# Shaping a minibinder against a DUF1659 protein

The target is a DUF1659 domain-containing protein from Bacillaceae. Its binding site combines a largely hydrophobic helix face, neighbouring strands and an arginine-bearing loop.

Target sequence: MAQEMLQASKMKLVFDYGVDEDNQPIHKTKTFNRIRLNAPADQLYQAATAIGSLSTQPLWNIERNDTYQIGE

Starting binder, 92 residues: SIEELLKKARIISKAFENLFGPDASEDVEEFATLLFEAAAAQGKKPKKVRIKKSGKAKEFLKETLKQFAEFAGEPEYGEDDYEVVFEDEDEG

Predicted starting complex, target first:
């Protein structure tokens, strides 16, 4: 039976830089590439919020990207 | 305030120890950059801050906090130059 094996976790902080001349949102990201595997979402949220509070731009979104290997 | 930034930095550093892998030095560099940019946005610009980069994230975090705490305790401002220098480990 095939299984998923978590190989990597990344966290992206998306900041709101307002809108351009066409009223389209300008979003910029800061990516943290080496999150420990199985990091709890509550702890990630707290960390992301604290890191994001350093920016003068408001934090708009927090994203987690996980990479799995599929195999036996 | 700078004191508030220092408090945030300590919280973030503890989160790094718990949530980031030991090879996350590039993530520490990103954090350090954000931290000193926040201080500059409040008008506290170092003339030059040297941070010894380490391949081990925990040591790099420790150095970052040490340098920021020393910077926070000094009343100096870098009027023209805002520079954080990450120095690689020398051979030897």
């Amino acid at each position: 039976m095939a299984q998923e094996m978590l190989q990597a976790s990344k966290m992206k902080l998306v900041f709101d830089y307002g809108v351009d001349e066409d009223n389209q949102p300008i979003h910029k990201t800061k990516t943290f590439n080496r999150i420990r595997l199985n990091a709890p979402a509550d702890q990630l949220y707290q960390a992301a919020t604290a890191i994001g509070s350093l920016s003068t731009q408001p934090l708009w979104n927090i994203e987690r990207n996980d990479t799995y290997q599929i195999g036996e | 305030s700078i004191e508030e930034l220092l408090k945030k930095a300590r919280i973030i550093s503890k989160a790094f120890e718990n949530l980031f892998g030991p090879d996350a030095s590039e993530d520490v560099e990103e954090f350090a950059t954000l931290l000193f940019e926040a201080a500059a946005a409040q008008g506290k610009k170092p003339k030059k801050v040297r941070i010894k980069k380490s391949g081990k994230a925990k040591e790099f975090l420790k150095e970052t906090l040490k340098q920021f705490a020393e910077f926070a305790g000094e009343p100096e401002y870098g009027e023209d130059d805002y520079e954080v220098v990450f120095e690689d480990e020398d051979e030897g």

All structures and binding outcomes here come from computation, not experiment. Each trial mutates the template, the best binder so far, and is compared with it.

## Trial 1: K8F+L19E+A24L+F31I

Q: Lys8 hydrogen-bonds to target Ser53 and, like Phe31, touches target Leu54. Leu19 meets target Arg36, Gln43 and Leu44, and Ala24 target Arg34. What if all four change?

A: The modelled interaction gets far weaker, with no reliable placement of the binder. Burying glutamate's charge may contribute, but the mutations cannot be separated.

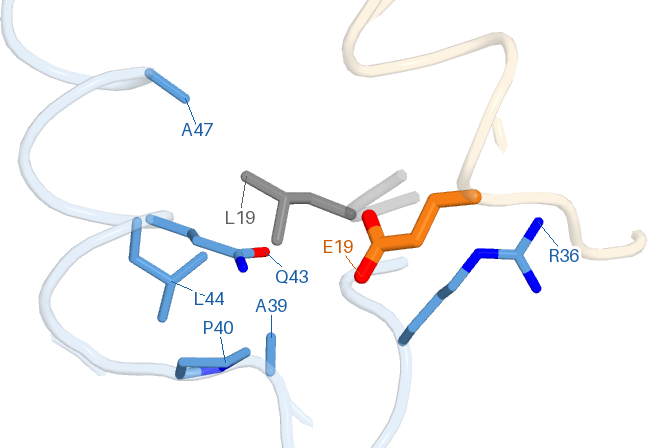
L19E overlaid on the template's pose near target Arg36, Gln43 and Leu44, with the old side chain gray, the new orange and the target blue. Each close-up shows one of several predicted models, with close polar atoms joined by dashes; the text counts only contacts that most of the models share.

## Trial 2: E30G

Q: Glu30, in helix 2, forms a salt bridge with target Lys30 and rests against target Phe32. What does glycine do here?

A: It makes the modelled interaction much weaker and the pose uncertain. Glycine probably sacrifices packing and loosens the helix.

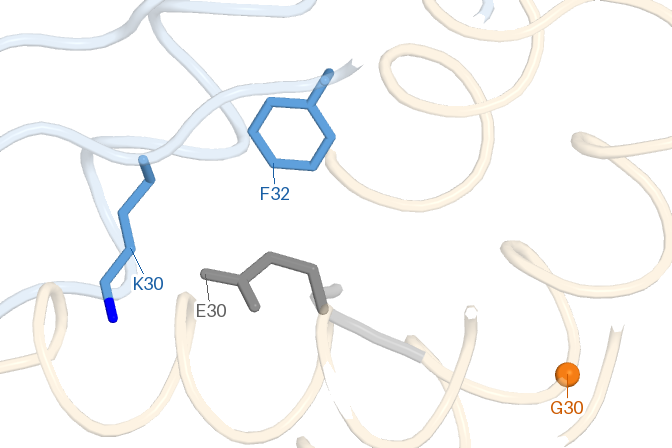
E30G overlaid on the template's pose, beside target Lys30 and Phe32.

## Trial 3: K8Q+I12M+F16W+D23I

Q: Lys8 bonds to target Ser53, Ile12 covers target Ala50, Ile51 and Leu54, Phe16 meets target Phe32, and Asp23 grazes target Arg34. How do the replacements fare?

A: The modelled interaction is far weaker, and no convincing complex emerges. Methionine and tryptophan may fit the hydrophobic surface poorly.

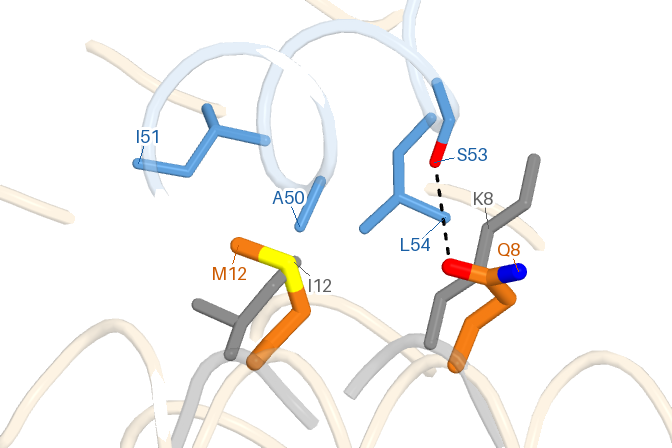
I12M and K8Q near target Ala50, Ile51, Ser53 and Leu54.

## Trial 4: L5I+F20I+D23H+L34R

Q: Phe20 lies against target Phe32 and Ile35, and Leu34 against target Lys30. Leu5 and Asp23 skim target Leu54 and Arg34, respectively. What follows from changing them?

A: A much weaker modelled interaction follows, without a dependable pose. Losing the aromatic ring and placing arginine beside a lysine are both plausible causes.

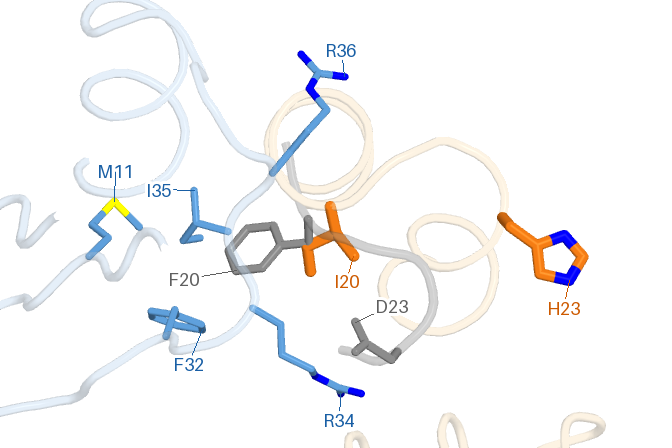
F20I and D23H near target Phe32, Arg34 and Ile35.

## Trial 5: F20G+A24D+E30R+K58F

Q: Phe20 and Glu30 both touch target Phe32, Ala24 touches target Arg34, and Lys58 has no lasting target contact. What happens on replacing them?

A: The modelled interaction weakens greatly, leaving the binding geometry unresolved. Lost ring packing and repulsion from target Lys30 could each contribute.

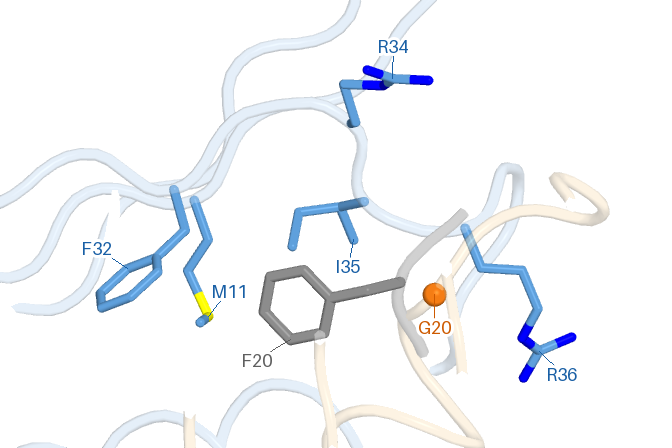
F20G near target Phe32, Ile35 and Arg36.

## Trial 6: L34M+E87V

Q: Leu34, in helix 2, touches target Lys30, while Glu87, in strand 2, has no regular target partner. What do methionine and valine bring?

A: The modelled interaction gets stronger, and this becomes the template. Met34 keeps target Lys30 and adds target Phe15, Ile51 and Leu54, while Val87 stays off the interface. Flexible methionine probably reaches further into this hydrophobic patch, though neither mutation is tested alone.

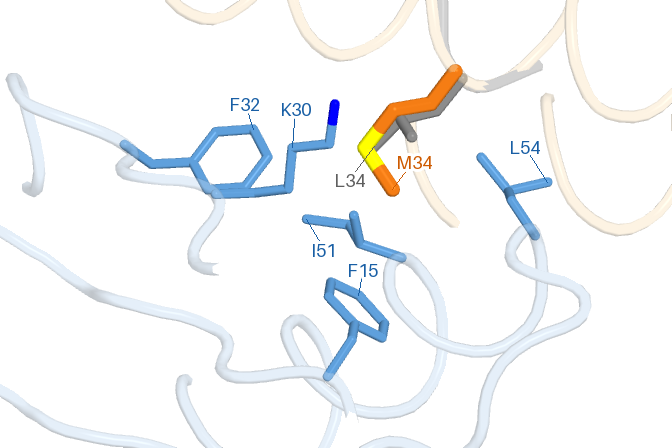
L34M among target Phe15, Lys30, Ile51 and Leu54.

## Trial 7: D27V

Q: Asp27, in helix 2, touches target Phe32 and hydrogen-bonds to the backbone of target Asn33 and Arg34. How does valine compare?

A: The modelled interaction gets weaker. Val27 meets target Phe32 and Ile35, while binder Phe20 loses both. The added packing apparently cannot replace aspartate's hydrogen bonds.

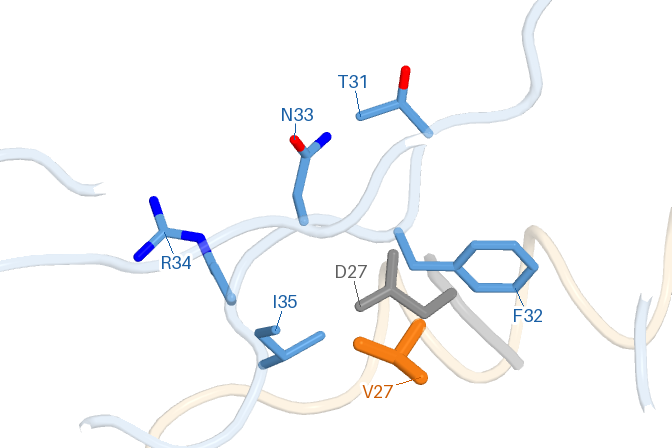
D27V beside target Phe32, Asn33, Arg34 and Ile35.

## Trial 8: F20G

Q: Phe20, in the binder's loop, nestles against target Phe32 and Ile35, and its backbone bonds to target Arg36. What if it alone becomes glycine?

A: The result is a weaker modelled interaction. Gly20 only brushes target Arg34 and Arg36, and binder Ala24 loses its contact, suggesting that the ring seats this loop.

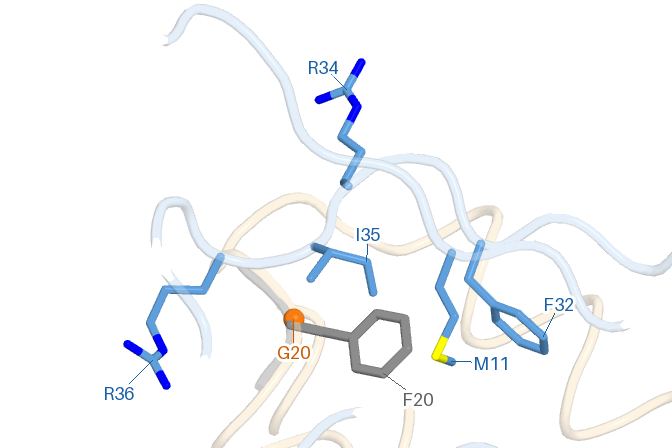
F20G beside target Phe32, Arg34, Ile35 and Arg36.

## Trial 9: L19P+F20G+D23E+E30R

Q: Leu19 and Phe20 bond through their backbones to target Arg36, while Asp23 and Glu30 form salt bridges with target Arg34 and Lys30, respectively. Where does this combination lead?

A: It leads to a far weaker modelled interaction and no trustworthy pose. Proline followed by glycine may distort the end of helix 1.

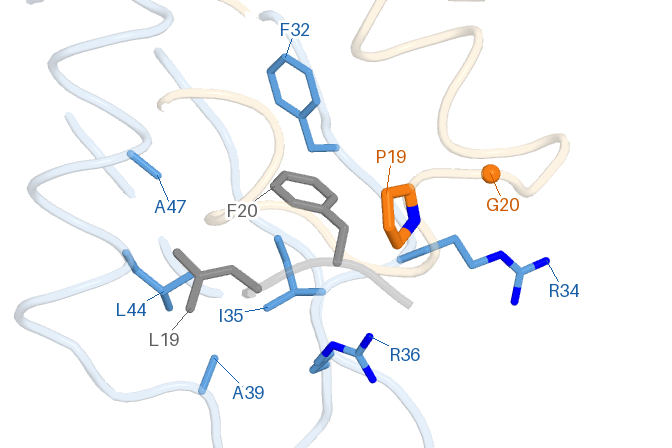
L19P and F20G overlaid on the template's pose near target Phe32, Arg36 and Leu44.

## Trial 10: L35E

Q: Leu35, in helix 2, leans on target Leu54. What is the effect of glutamate?

A: The modelled interaction becomes much weaker, and the binder cannot be placed confidently. A carboxylate probably sheds water here without finding a polar partner.

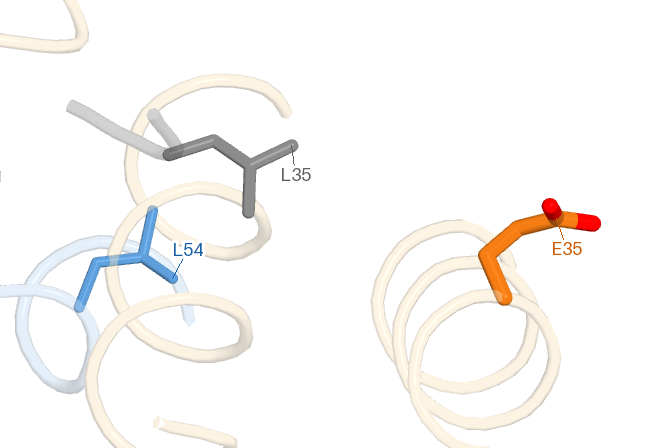
L35E overlaid on the template's pose beside target Leu54.

## Trial 11: L19P+A40R

Q: Leu19 touches target Gln43 and Leu44 and shares a backbone hydrogen bond with target Arg36. Ala40 makes no persistent target contact. How does this pair fare?

A: The modelled interaction is far weaker, with no clear pose. Proline may disrupt helix 1 and its packing, although A40R could also matter.

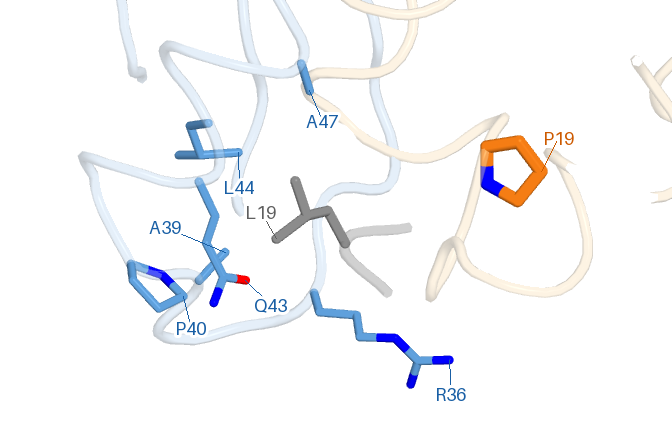
L19P overlaid on the template's pose near target Arg36, Gln43 and Leu44.

## Trial 12: A38L

Q: Ala38, in helix 2, sits against target Leu54. What does a larger hydrophobic side chain do?

A: It makes the modelled interaction much weaker. Leu38 keeps that contact, but binder Leu19 loses target Gln43 and binder Phe20 its bond to target Arg36, while other contacts form nearby. The bulk may shift the binder, though the contacts hardly explain so large a loss.

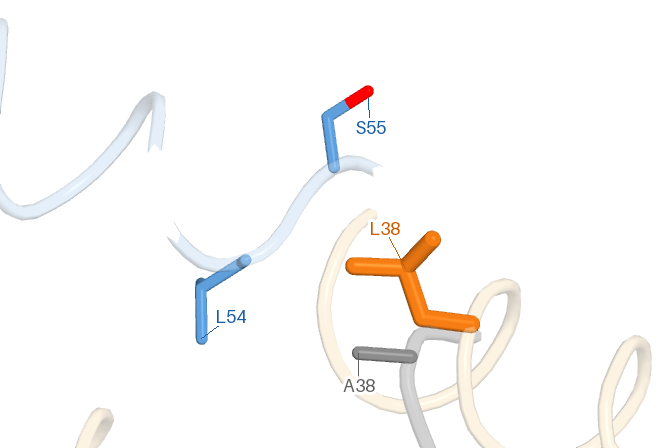
A38L beside target Leu54 and Ser55.

## Trial 13: G21E

Q: Gly21, in the loop, shares a backbone hydrogen bond with target Arg34. What happens when it gains a side chain?

A: The modelled interaction grows stronger, giving a new template. Glu21 keeps the bond and lies against target Arg34 and Arg36, while binder Leu19 gains target Ala39. No salt bridge appears, so packing is a likelier explanation than charge.

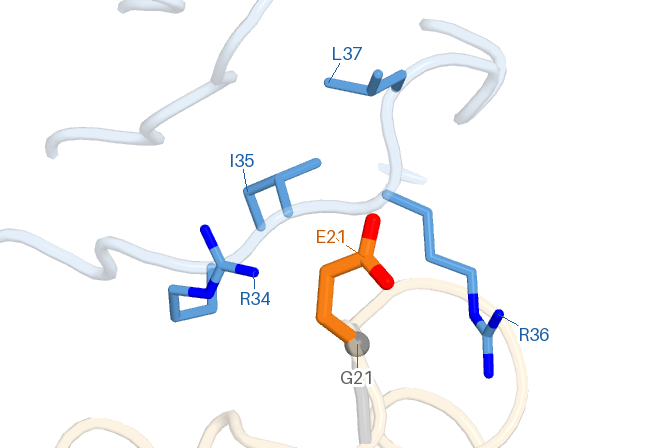
G21E beside target Arg34 and Arg36.

## Trial 14: A57I

Q: Ala57, in helix 3, has no consistent target contact. What comes of isoleucine?

A: The modelled interaction is essentially unchanged, and the template stays. Binder Met34 loses target Leu54, but Ile57 remains away from the interface, which probably explains the indifference.

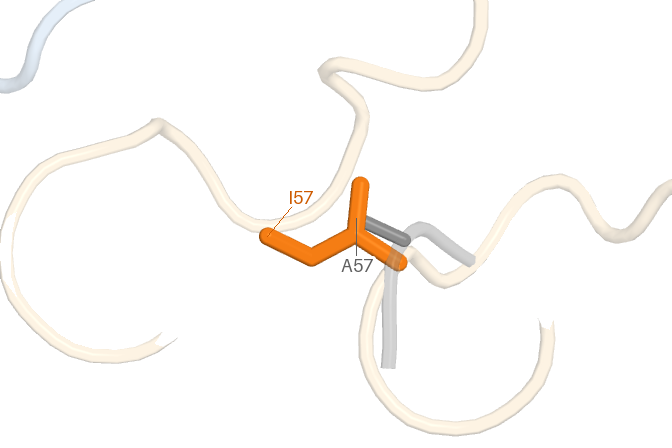
A57I, with no target residue close enough to draw.

## Trial 15: L19R+D27H

Q: Leu19 rests on target Ala39, Gln43 and Leu44, and Asp27 bonds to the backbone of target Asn33 and Arg34. How do arginine and histidine compare?

A: The modelled interaction gets far weaker. Arg19 hydrogen-bonds to target Gln43 and Gln46 but leaves target Ala39 and Leu44, and His27 loses the bond to target Arg34. The new polar contacts seemingly fail to repay these losses.

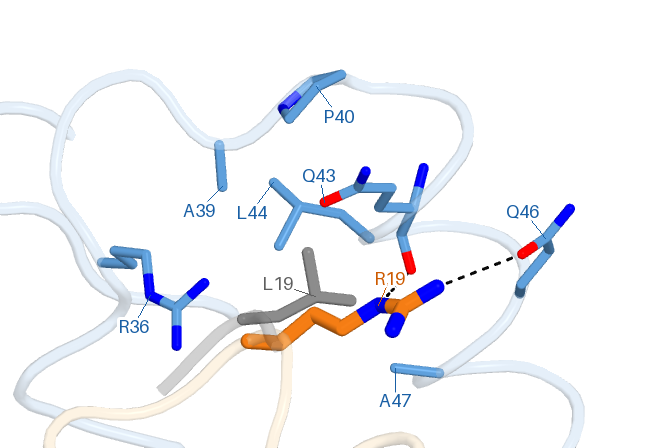
L19R near target Gln43, Leu44 and Gln46.

## Trial 16: K8T+E17I+E21K+E30Q

Q: Lys8 bonds to target Ser53, and Glu17's backbone to target Arg36. Glu21 touches target Arg34 and Arg36, and Glu30 pairs with target Lys30. What if these charges change?

A: The modelled interaction gets stronger, and all four mutations enter the template. Thr8 only grazes the target, while Ile17 keeps its backbone bond. Lys21 adds target Ile35, despite the like charge of target Arg34 nearby. Gln30 retains target Phe32 and trades its salt bridge for a hydrogen bond to target Thr31's backbone. Packing and backbone bonds may outweigh charge here, but no single mutation can take the credit.

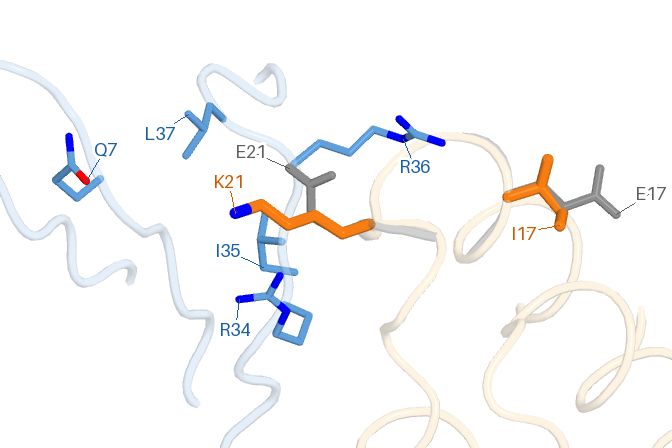
E21K and E17I near target Arg34, Ile35 and Arg36.

## Trial 17: I11V+L19V+F20L+L35V

Q: Ile11 skims target Ala50, Leu19 meets target Gln43 and Leu44, Phe20 target Phe32 and Ile35, and Leu35 target Leu54. What do smaller hydrophobic residues give?

A: They give a weaker modelled interaction. Val19 and Val35 keep their partners, but Val11 drifts out of contact and Leu20 scarcely reaches the target. Losing the ring is a likely contributor.

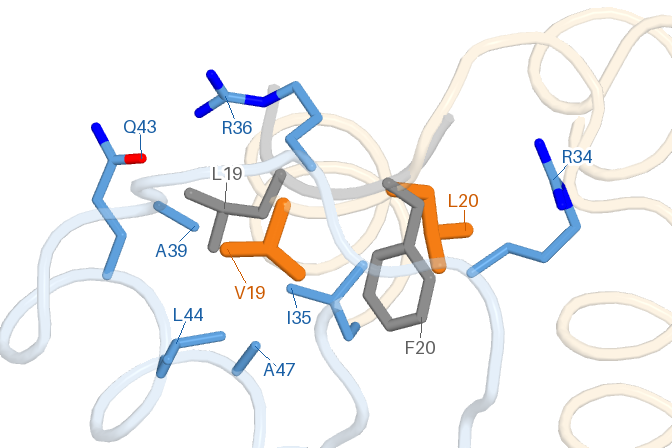
L19V and F20L near target Ile35, Arg36, Gln43 and Leu44.

## Trial 18: T8V+D27L

Q: Thr8 brushes target Ala50, Ser53 and Leu54, while Asp27 bonds to the backbone of target Asn33 and Arg34. What if both turn hydrophobic?

A: The modelled interaction becomes far weaker. Val8 settles against target Ala50 and Leu54, but Leu27 keeps only target Phe32. As with D27V, the missing hydrogen bonds are the likely cost.

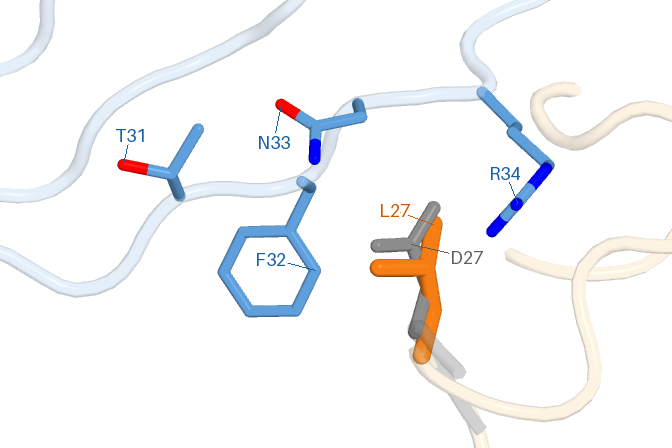
D27L beside target Phe32, Asn33 and Arg34.

## The resulting design

The best design comes from trial 16 and carries K8T+E17I+G21K+E30Q+L34M+E87V. Its modelled interaction is far stronger than the starting binder's, and its pose is confidently predicted.

Final sequence: SIEELLKTARIISKAFINLFKPDASEDVEQFATMLFEAAAAQGKKPKKVRIKKSGKAKEFLKETLKQFAEFAGEPEYGEDDYEVVFVDEDEG

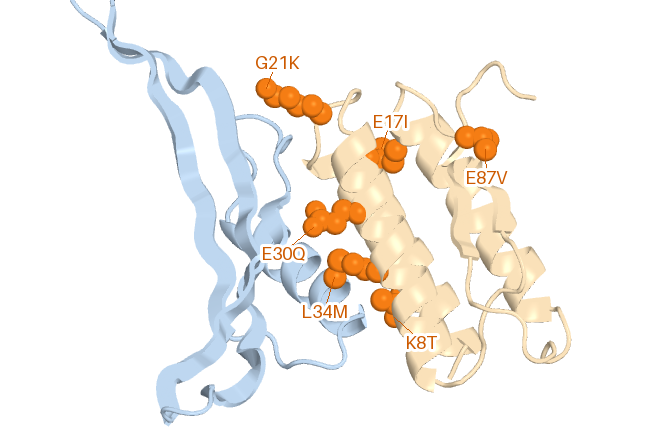
The final complex, with the target pale blue, the binder pale orange and side chains that differ from the start as orange spheres.

## What this target wants

Against the target helix, the predictions favor a hydrophobic binder face: Ile12, Ala15, Leu19, Phe31, Leu35, a small Ala38 and probably Met34. Binder Phe16 and Phe20 add aromatic packing around target Phe32.

Along the target loop, they favor backbone hydrogen bonds from binder positions 17 to 21, with Asp27 bonding to the target backbone and Asp23 pairing with target Arg34. Position 21 appears to suit a long side chain of either charge, and position 30 glutamate or glutamine.

They disfavor glycine at binder position 30, smaller residues at 20, hydrophobic replacements at 27, negative charge at 35 and bulk at 38. Proline or charge at 19 also looks unfavorable, though that evidence comes only from combined mutations.